Substitutions in an antibody Fv against a Mesorhizobium DUF982 protein

The binder covers a largely helical surface, together with its adjoining loops, on a DUF982 domain-containing protein from Mesorhizobium. Nonpolar and charged side chains both contribute to this surface. All structures and outcomes described here are model predictions, not experimental results.

Target sequence: MTDRKSFDSPVKLQVGGDKTLRTVKSVEGACEVLIDWPHARRGPFYQSAREVVEAAIAGTATPQQAREAFAALAAHAGVIVDE

Starting Fv: VH: EVQLVQSGPELKKPGASVKVSCKASGYTFTTGIINWVRQAPGQGLEWMGWILVRLGTTTYADDFKGRFVFSLDTSVSTAYLQISSLKAEDTAVYYCERMGSSDNWGQGTLVTVSS VL: DIQVTQSPSSLSASVGDRVTITCITSTDVGGLFNWYQQKPGKVPKLLISGGTRLRPGVPSRFSGSGSGTDFTLTISSLQPEDVATYYCLQLGGYTFTFGQGTKVEIK

Backbone model:
């Protein structure tokens, strides 16, 4: 079985009030982070990440496209961990 | 390698319209957003709004709702800013900026509105 | 729209001085905050994203700090090539807002 929804490399980020480290390895993992994204911070990077992640779940975008959009959101939000 | 190339300077009379183009290359155009940013002579940067390229959805700053319209032609990887009913105070340099995996700016387009 | 107050509007410092520039937002933007440099006659350049993340190719004397509403750009040792106007940008909501800019000069 191929893992069609896995990222080529993980996206590491710190989320929540306790700054819990999340290592996001897949489209489904990104979707879980997006569900909890604060409503007040749902600007264009959130909208892009949500749309590409949904497209990847539906099979109309690649997991790597979803990774790029999700990583851009995390980077611009200041929550990405570079290690 | 990522480049945003804007159309040349424009000299217009009050009441006219102008359409500024911003042609993107070196990346997948549907990734990221395009901001439009105004800088009047000697002044600071003003954020005008963004367009989310994948969806074509737009948001405008309050001062830019009405006469300012963002659009896209994805077949030629180009974003547009159209300004209608031009006023003297619209005289400025207009930048497009791509925000995505990288941050890239067009060279700016001077629009001069003079009677 | 979220208001951004940037201070000072201008400053003059000697080569080697530590320089700080502050932006305060009217509401909490988390880490959704950028710093830009615009040298005379040039297009703006992103220095810092996410409040603190130094962009590739930016000298390590530049740093960003803060989260929420209070953000600071620091130049640890001012160099002649740092003469520019610096802008912050909040991108925490549906609309973005630039600070008014800080013009940095060498005295």
């Amino acid at each position: 079985m191929t893992d069609r929804k896995s990222f080529d490399s993980p996206v590491k980020l710190q989320v929540g009030g306790d700054k819990t480290l999340r290592t996001v390895k897949s489209v489904e993992g990104a979707c879980e982070v997006l569900i909890d994204w604060p409503h007040a911070r749902r600007g264009p990077f959130y909208q892009s990440a949500r749309e590409v992640v949904e497209a990847a779940i539906a099979g109309t975008a690649t997991p790597q496209q979803a990774r790029e959009a999700f990583a851009a959101l995390a980077a611009h939000a200041g929550v990405i961990v570079d290690e | 390698e990522v480049q945003l190339v804007q159309s040349g300077p424009e000299l217009k009379k009050p009441g006219a319209s102008v359409k500024v183009s911003c042609k993107a290359s070196g990346y997948t155009f549907t990734t990221g957003i395009i901001n439009w940013v105004r800088q009047a002579p000697g002044q600071g940067l003003e954020w005008m709004g963004w367009i989310l390229v994948r969806l074509g959805t737009t948001t405008y700053a309050d001062d830019f709702k009405g006469r300012f319209v963002f659009s896209l032609d994805t077949s030629v990887s180009t974003a547009y800013l159209q300004i209608s009913s031009l006023k003297a105070e619209d005289t400025a340099v207009y930048y497009c900026e791509r925000m995505g995996s990288s941050d890239n700016w067009g060279q700016g387009t001077l629009v001069t509105v003079s009677s | 729209d979220i208001q951004v107050t940037q201070s000072p509007s201008s400053l003059s410092a000697s080569v080697g001085d530590r320089v700080t520039i502050t932006c305060i937002t009217s509401t909490d933007v988390g880490g959704l905050f950028n710093w830009y440099q615009q040298k005379p006659g040039k297009v703006p350049k992103l220095l810092i994203s996410g409040g603190t993340r130094l962009r590739p190719g930016v000298p390590s004397r530049f740093s960003g700090s803060g989260s929420g509403t209070d953000f600071t750009l620091t130049i640890s040792s001012l160099q002649p090539e740092d003469v520019a106007t610096y802008y912050c940008l909040q991108l925490g909501g549906y609309t973005f807002t630039f600070g008014q800019g800080t013009k940095v000069e060498i005295k």

Binder residues carry H: for the heavy chain or L: for the light chain, and target residues have no prefix. Numbering is sequential along each chain. At the start, both antibody chains meet Pro44, Phe45 and His76. CDR-H2 lies along the helix from Pro44 to Val52, while the light chain reaches the loops around Arg41 and Ile80. Each mutant is made from the best design so far.

Mutant 1. In L:D28Q + L:R53V, two charged side chains become neutral. L:Asp28 in CDR-L1 forms a salt bridge and a backbone hydrogen bond with Arg41, while L:Arg53 in CDR-L2 rests against Ile80 and pairs with Asp82. The mutant is a weaker predicted binder than the starting design and is dropped. L:Gln28 makes no lasting contact, and L:Val53 touches Gly78 instead. The lost charge pairs are a likely cause, though their effects cannot be separated.

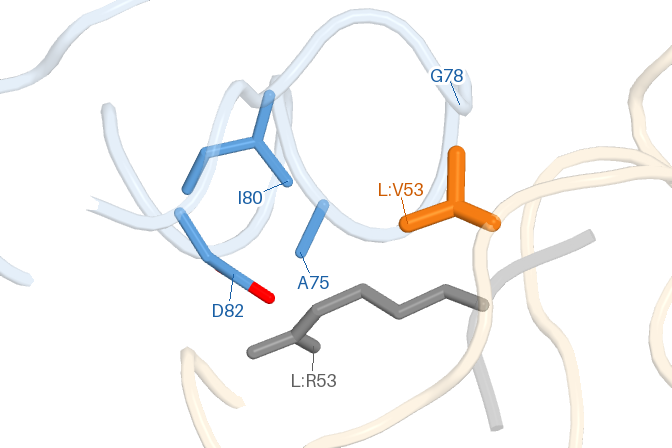
L:R53V beside Gly78, Ile80 and Asp82, with the old side chain gray, the new one orange and target residues blue. Only one of the repeated predictions is pictured each time, with dashes for its possible hydrogen bonds; the description keeps to bonds found in a majority of the models.

Mutant 2. L:L32M replaces a CDR-L1 leucine lying against Arg41, His76 and Ala77. Computed binding is tighter, and this becomes the best design so far. Methionine keeps the same partners, and elsewhere H:Arg98 gains a salt bridge to Glu68. A flexible, unbranched side chain may fit this site more comfortably.

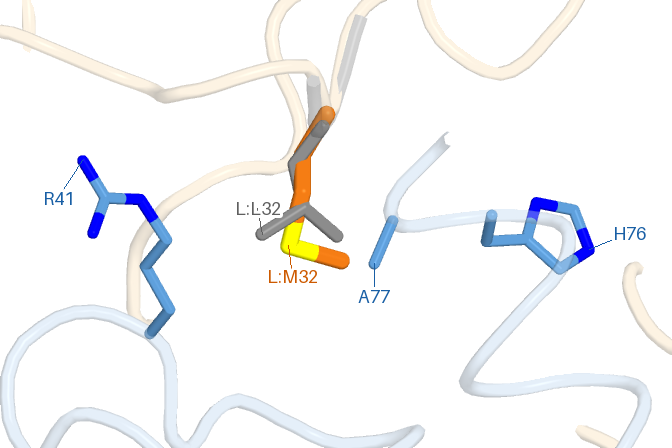
L:L32M with Arg41, His76 and Ala77.

Mutant 3. L:T95P alters a CDR-L3 threonine with no steady hold on the target. Against the best design so far, the mutant loses heavily on predicted affinity and is discarded. No reliable bound arrangement emerges, so its contacts are unknown. Proline may distort the loop between L:Tyr94 and L:Phe96, which normally meet Arg42 and Pro44.

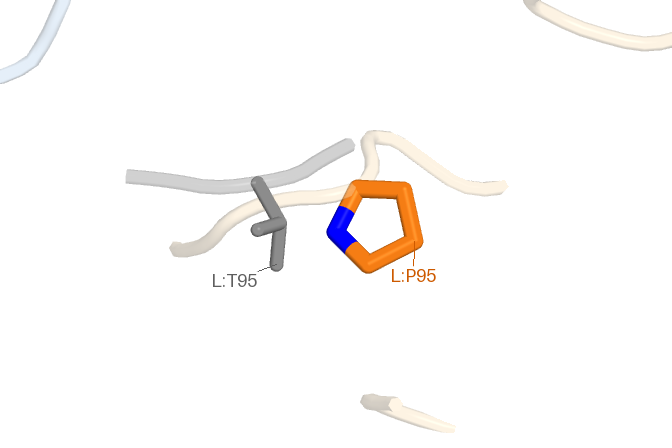
L:T95P, with no target residue near enough to draw.

Mutant 4. H:W50P + L:R53K replaces the CDR-H2 tryptophan on Pro44 and the arginine on Ile80. Modelled binding is greatly reduced, and neither substitution is kept. H:Pro50 still touches Pro44 and L:Lys53 pairs with Asp82, but H:Arg54 loses a salt bridge to Glu51 and L:Met32 leaves His76. Exchanging a broad ring for proline could unsettle the binding surface, although the lysine may also contribute.

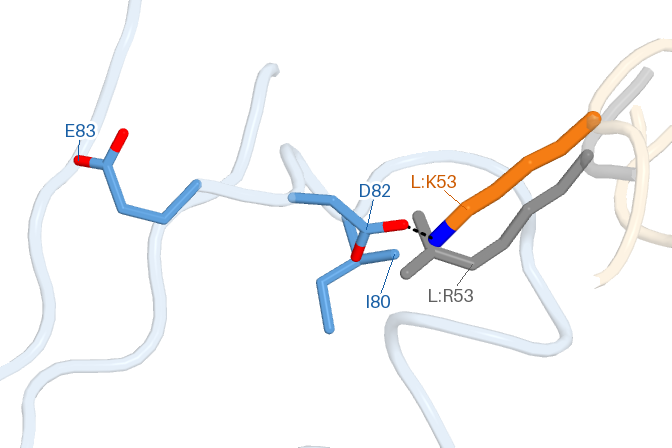
L:R53K with Ile80, Asp82 and Glu83.

Mutant 5. H:T31D + L:G93M changes a CDR-H1 threonine resting on Glu68 and a CDR-L3 glycine that grazes Ala40, Gly43 and Pro44. Predicted binding trails that of the best design so far, which stands. H:Asp31 has no stable contact, L:Met93 only brushes Ala40 and Gly43, and the H:Arg54 salt bridge to Glu51 disappears. Repulsion between the aspartate and Glu68 is one possible cause.

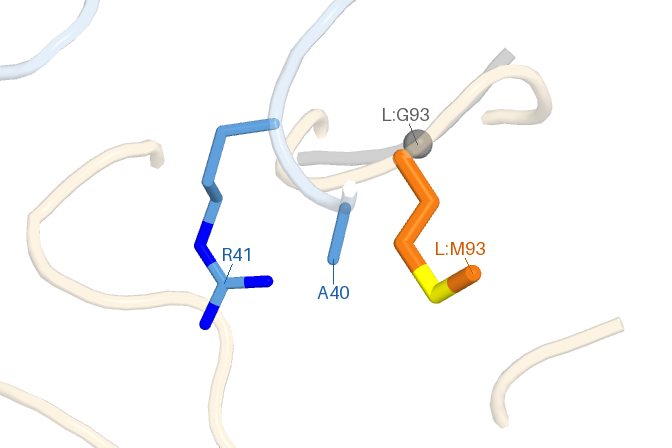
L:G93M near Ala40 and Arg41.

Mutant 6. L:G31L enlarges a CDR-L1 glycine that skims His76, Ala77 and Gly78. Carrying it, the Fv is expected to bind about as well as before, and the substitution is not retained. Leucine settles against Gly78, but losses elsewhere include the backbone hydrogen bond from H:Gly100 to His76. Gains and losses may cancel.

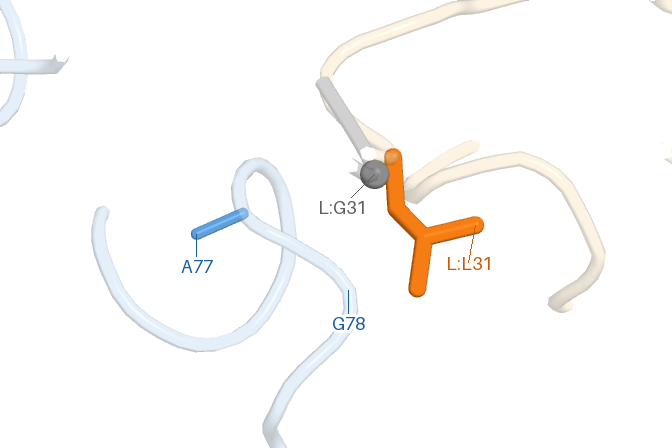
L:G31L beside Ala77 and Gly78.

Mutant 7. H:D103I + L:G93D changes a CDR-H3 aspartate without a steady partner and the glycine near Ala40, Gly43 and Pro44. The mutant is a stronger predicted binder, and both substitutions join L:L32M in the best design so far. H:Ile103 now lies against His76, L:Asp93 remains at the fringe, and H:Arg98 loses its bridge to Glu68. Added nonpolar packing may help, as may an acid near the loop bearing Arg41 and Arg42, but neither substitution is tested alone.

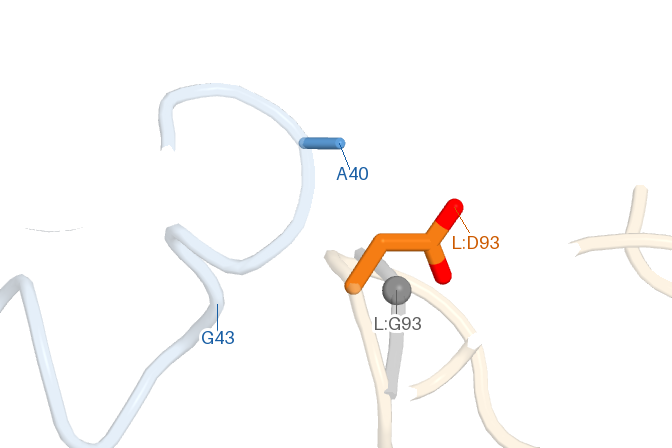
L:G93D near Ala40 and Gly43.

Mutant 8. H:T57E + H:M99I replaces a CDR-H2 threonine just reaching Gln47 and the CDR-H3 methionine on Phe45. Computed binding is much weaker, and the pair is dropped. H:Glu57 stays marginal, H:Ile99 touches both Phe45 and His76, and H:Ser101 gains a hydrogen bond to Glu68. These contacts do not explain the loss.

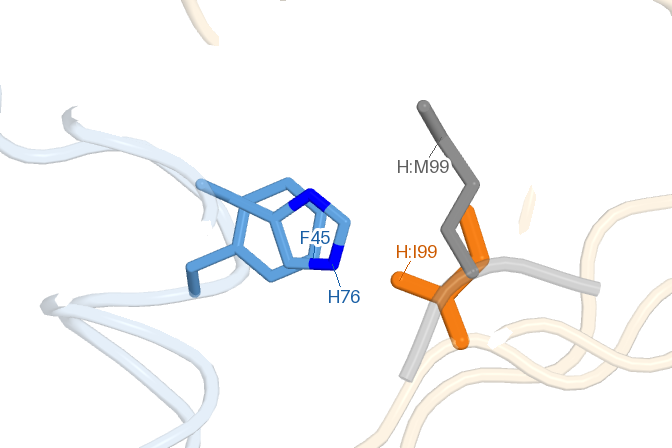
H:M99I with Phe45 and His76.

Mutant 9. L:L91T + L:F96L shrinks the CDR-L3 residues covering Phe45 and Pro44, respectively. Against the best design so far, the mutant loses on predicted affinity and is set aside. Both new residues keep those partners, but H:Ile33 slips off Phe45 amid other heavy-chain shifts. Smaller side chains probably cover this nonpolar patch less completely.

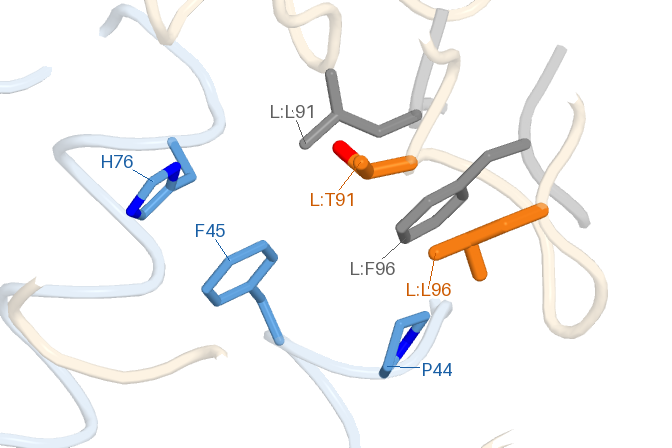
L:L91T + L:F96L with Pro44, Phe45 and His76.

Mutant 10. H:R54Y + H:T57E changes the CDR-H2 arginine on Val52 and the threonine near Gln47. Modelled binding is essentially unaltered, and the pair is not carried forward. H:Tyr54 spreads over Val52, Ala55 and Ala61, while H:Glu57 comes close to Glu51. Repulsion between the acids may offset the wider packing, or both effects may be small.

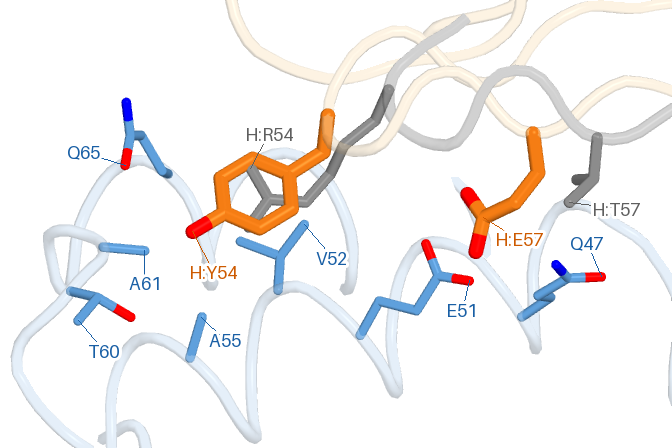
H:R54Y + H:T57E with Gln47, Glu51, Val52, Ala55 and Ala61.

Mutant 11. H:M99I alone replaces the methionine on Phe45. Predicted binding falls behind that of the best design so far, so methionine stays. Isoleucine again reaches Phae45 and His76, so an extra partner need not mean a better fit. Its branch next to the backbone may suit this space poorly, which could account for part of the loss in mutant 8.

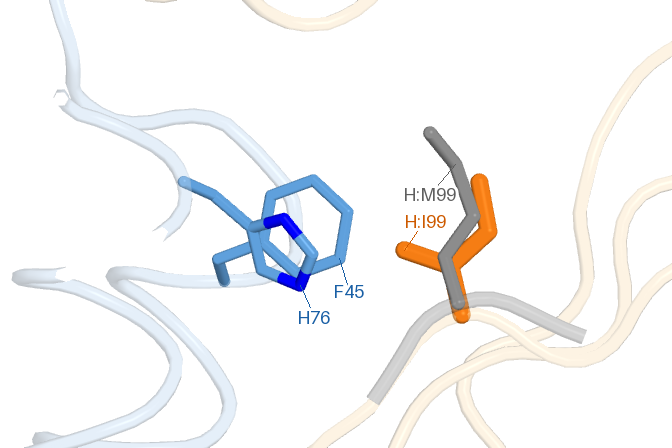
H:M99I beside Phe45 and His76.

Mutant 12. L:G30P replaces a CDR-L1 glycine in faint contact with Arg41. With it, the Fv is expected to be a far weaker binder, and glycine is retained. Proline presses against Arg41, but L:Asp28 loses its salt bridge to that residue. A stiffened loop may misplace the aspartate, and new heavy-chain bonds to Glu68 apparently cannot compensate.

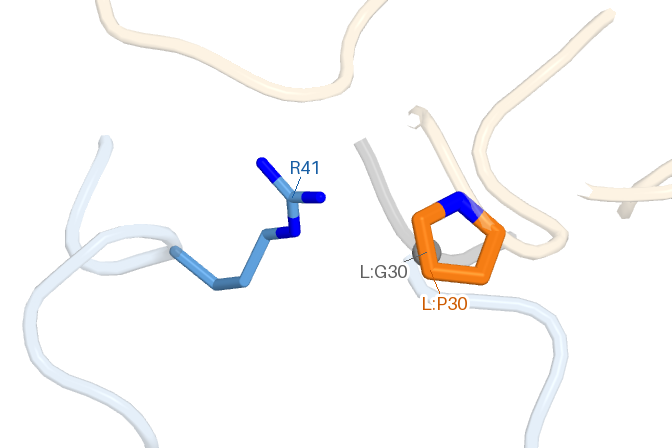
L:G30P next to Arg41.

Mutant 13. H:R54Y + H:M99I changes the residues on Val52 and Phe45. The mutant is a much weaker predicted binder and is discarded. Tyrosine again adds Ala55 and Ala61, and isoleucine adds His76, but H:Thr31 leaves Glu68 and L:Met32 leaves Arg41. The loss exceeds that of H:M99I alone, suggesting that tolerance of the tyrosine depends on the accompanying substitution.

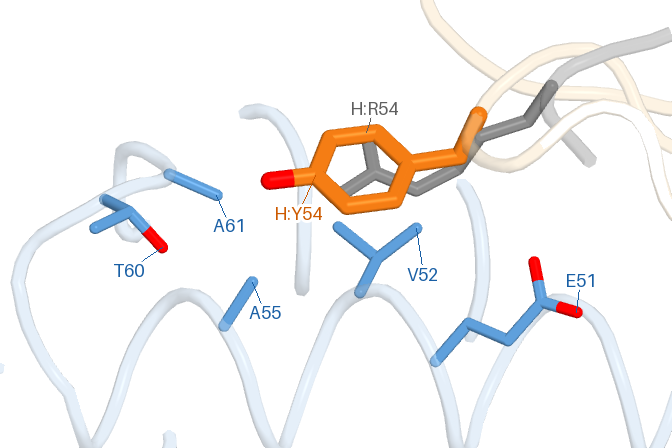
H:R54Y with Val52, Ala55 and Ala61.

Mutant 14. H:T31H puts an imidazole ring in place of the threonine on Glu68. Against the best design so far, the mutant loses by a wide margin on predicted affinity and is dropped. Histidine keeps the contact and adds a hydrogen bond to Glu68, so the contacts offer no explanation. Its bulk may be hard to accommodate.

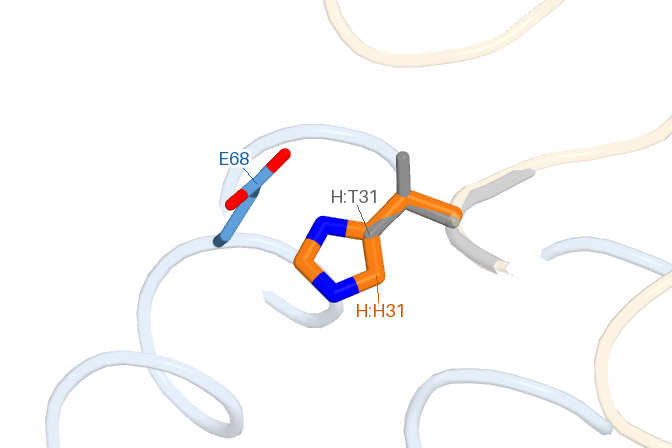
H:T31H beside Glu68.

Mutant 15. H:R54Y + L:L91T replaces the arginine on Val52 and the leucine on Phe45. Modelled binding is reduced, and neither substitution is kept. Tyrosine makes its wider contacts and hydrogen-bonds to the Thr60 backbone, but L:Thr91 scarcely reaches Phae45 and L:Tyr94 loses its packing against Arg42. As in mutant 9, poorer coverage of Phae45 is a plausible cause, though L:L91T is not isolated.

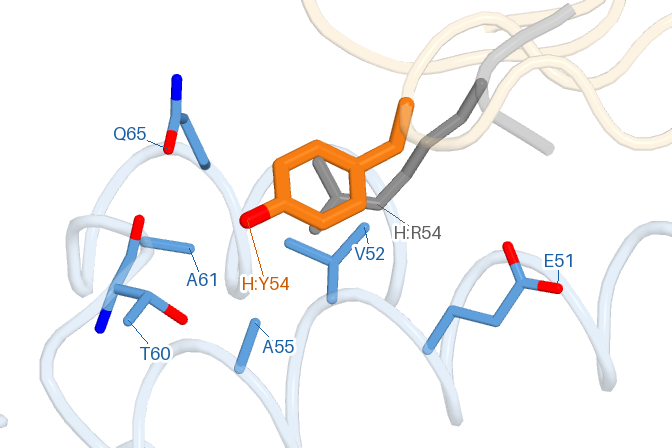
H:R54Y with Val52, Ala55, Thr60 and Ala61.

Mutant 16. H:T31N exchanges the threonine on Glu68 for an amide. Predicted binding trails that of the best design so far, and threonine stays. Asparagine touches Glu68 and hydrogen-bonds to it, and H:Ser101 also bonds to that residue. Such bonds may merely replace bonds to water, with threonine's compact shape mattering more.

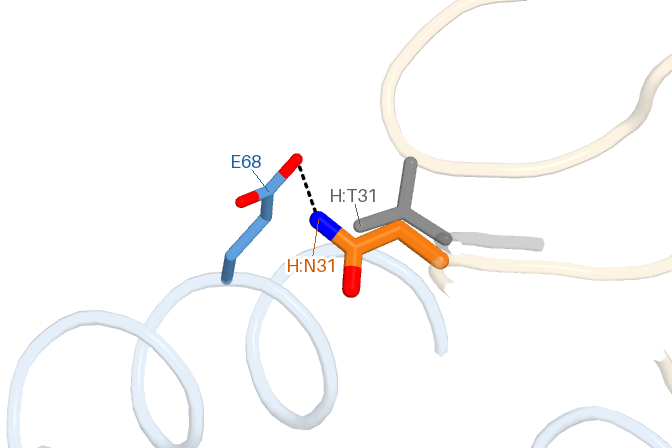
H:T31N beside Glu68.

The best design overall is mutant 7, carrying H:D103I + L:L32M + L:G93D. It is predicted to bind far better than the starting Fv, and its interface is modelled with confidence.

Final Fv: VH: EVQLVQSGPELKKPGASVKVSCKASGYTFTTGIINWVRQAPGQGLEWMGWILVRLGTTTYADDFKGRFVFSLDTSVSTAYLQISSLKAEDTAVYYCERMGSSINWGQGTLVTVSS VL: DIQVTQSPSSLSASVGDRVTITCITSTDVGGMFNWYQQKPGKVPKLLISGGTRLRPGVPSRFSGSGSGTDFTLTISSLQPEDVATYYCLQLGDYTFTFGQGTKVEIK

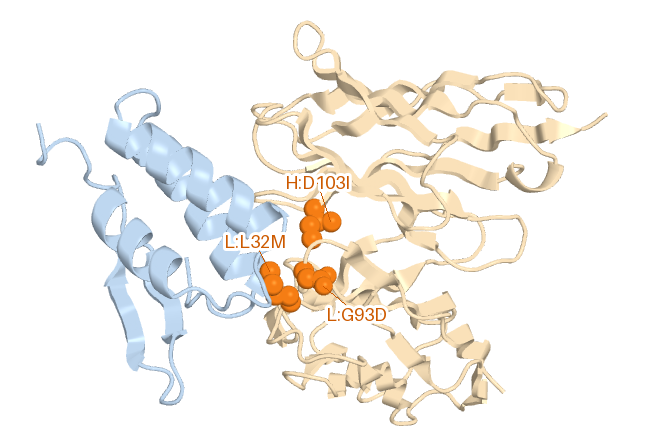
The whole final complex, with the target pale blue, the binder pale orange and side chains that differ from the start as orange spheres.

The predictions favor nonpolar coverage of Pro44 and Phe45 by H:Ile33, H:Trp50, H:Met99, L:Leu91 and L:Phe96, continued along the helix by H:Leu52, H:Arg54 and H:Leu55. Flexible methionine is preferred to isoleucine at H:99 and to leucine at L:32. His76 is held by L:Met32, the H:Gly100 backbone and H:Ile103, whose benefit is seen only together with L:Asp93.

At the edges, the favored design keeps the acid L:Asp28 paired with Arg41, the aromatic L:Tyr94 on Arg42, the long L:Arg53 on Ile80 and the compact H:Thr31 on Glu68. The predictions argue against proline at L:30 and L:95, and against histidine or asparagine at H:31. Less directly, through paired substitutions, they also disfavor proline at H:50 and smaller side chains over Pro44 and Phae45. On this surface, side-chain fit and loop shape appear to matter more than added contacts.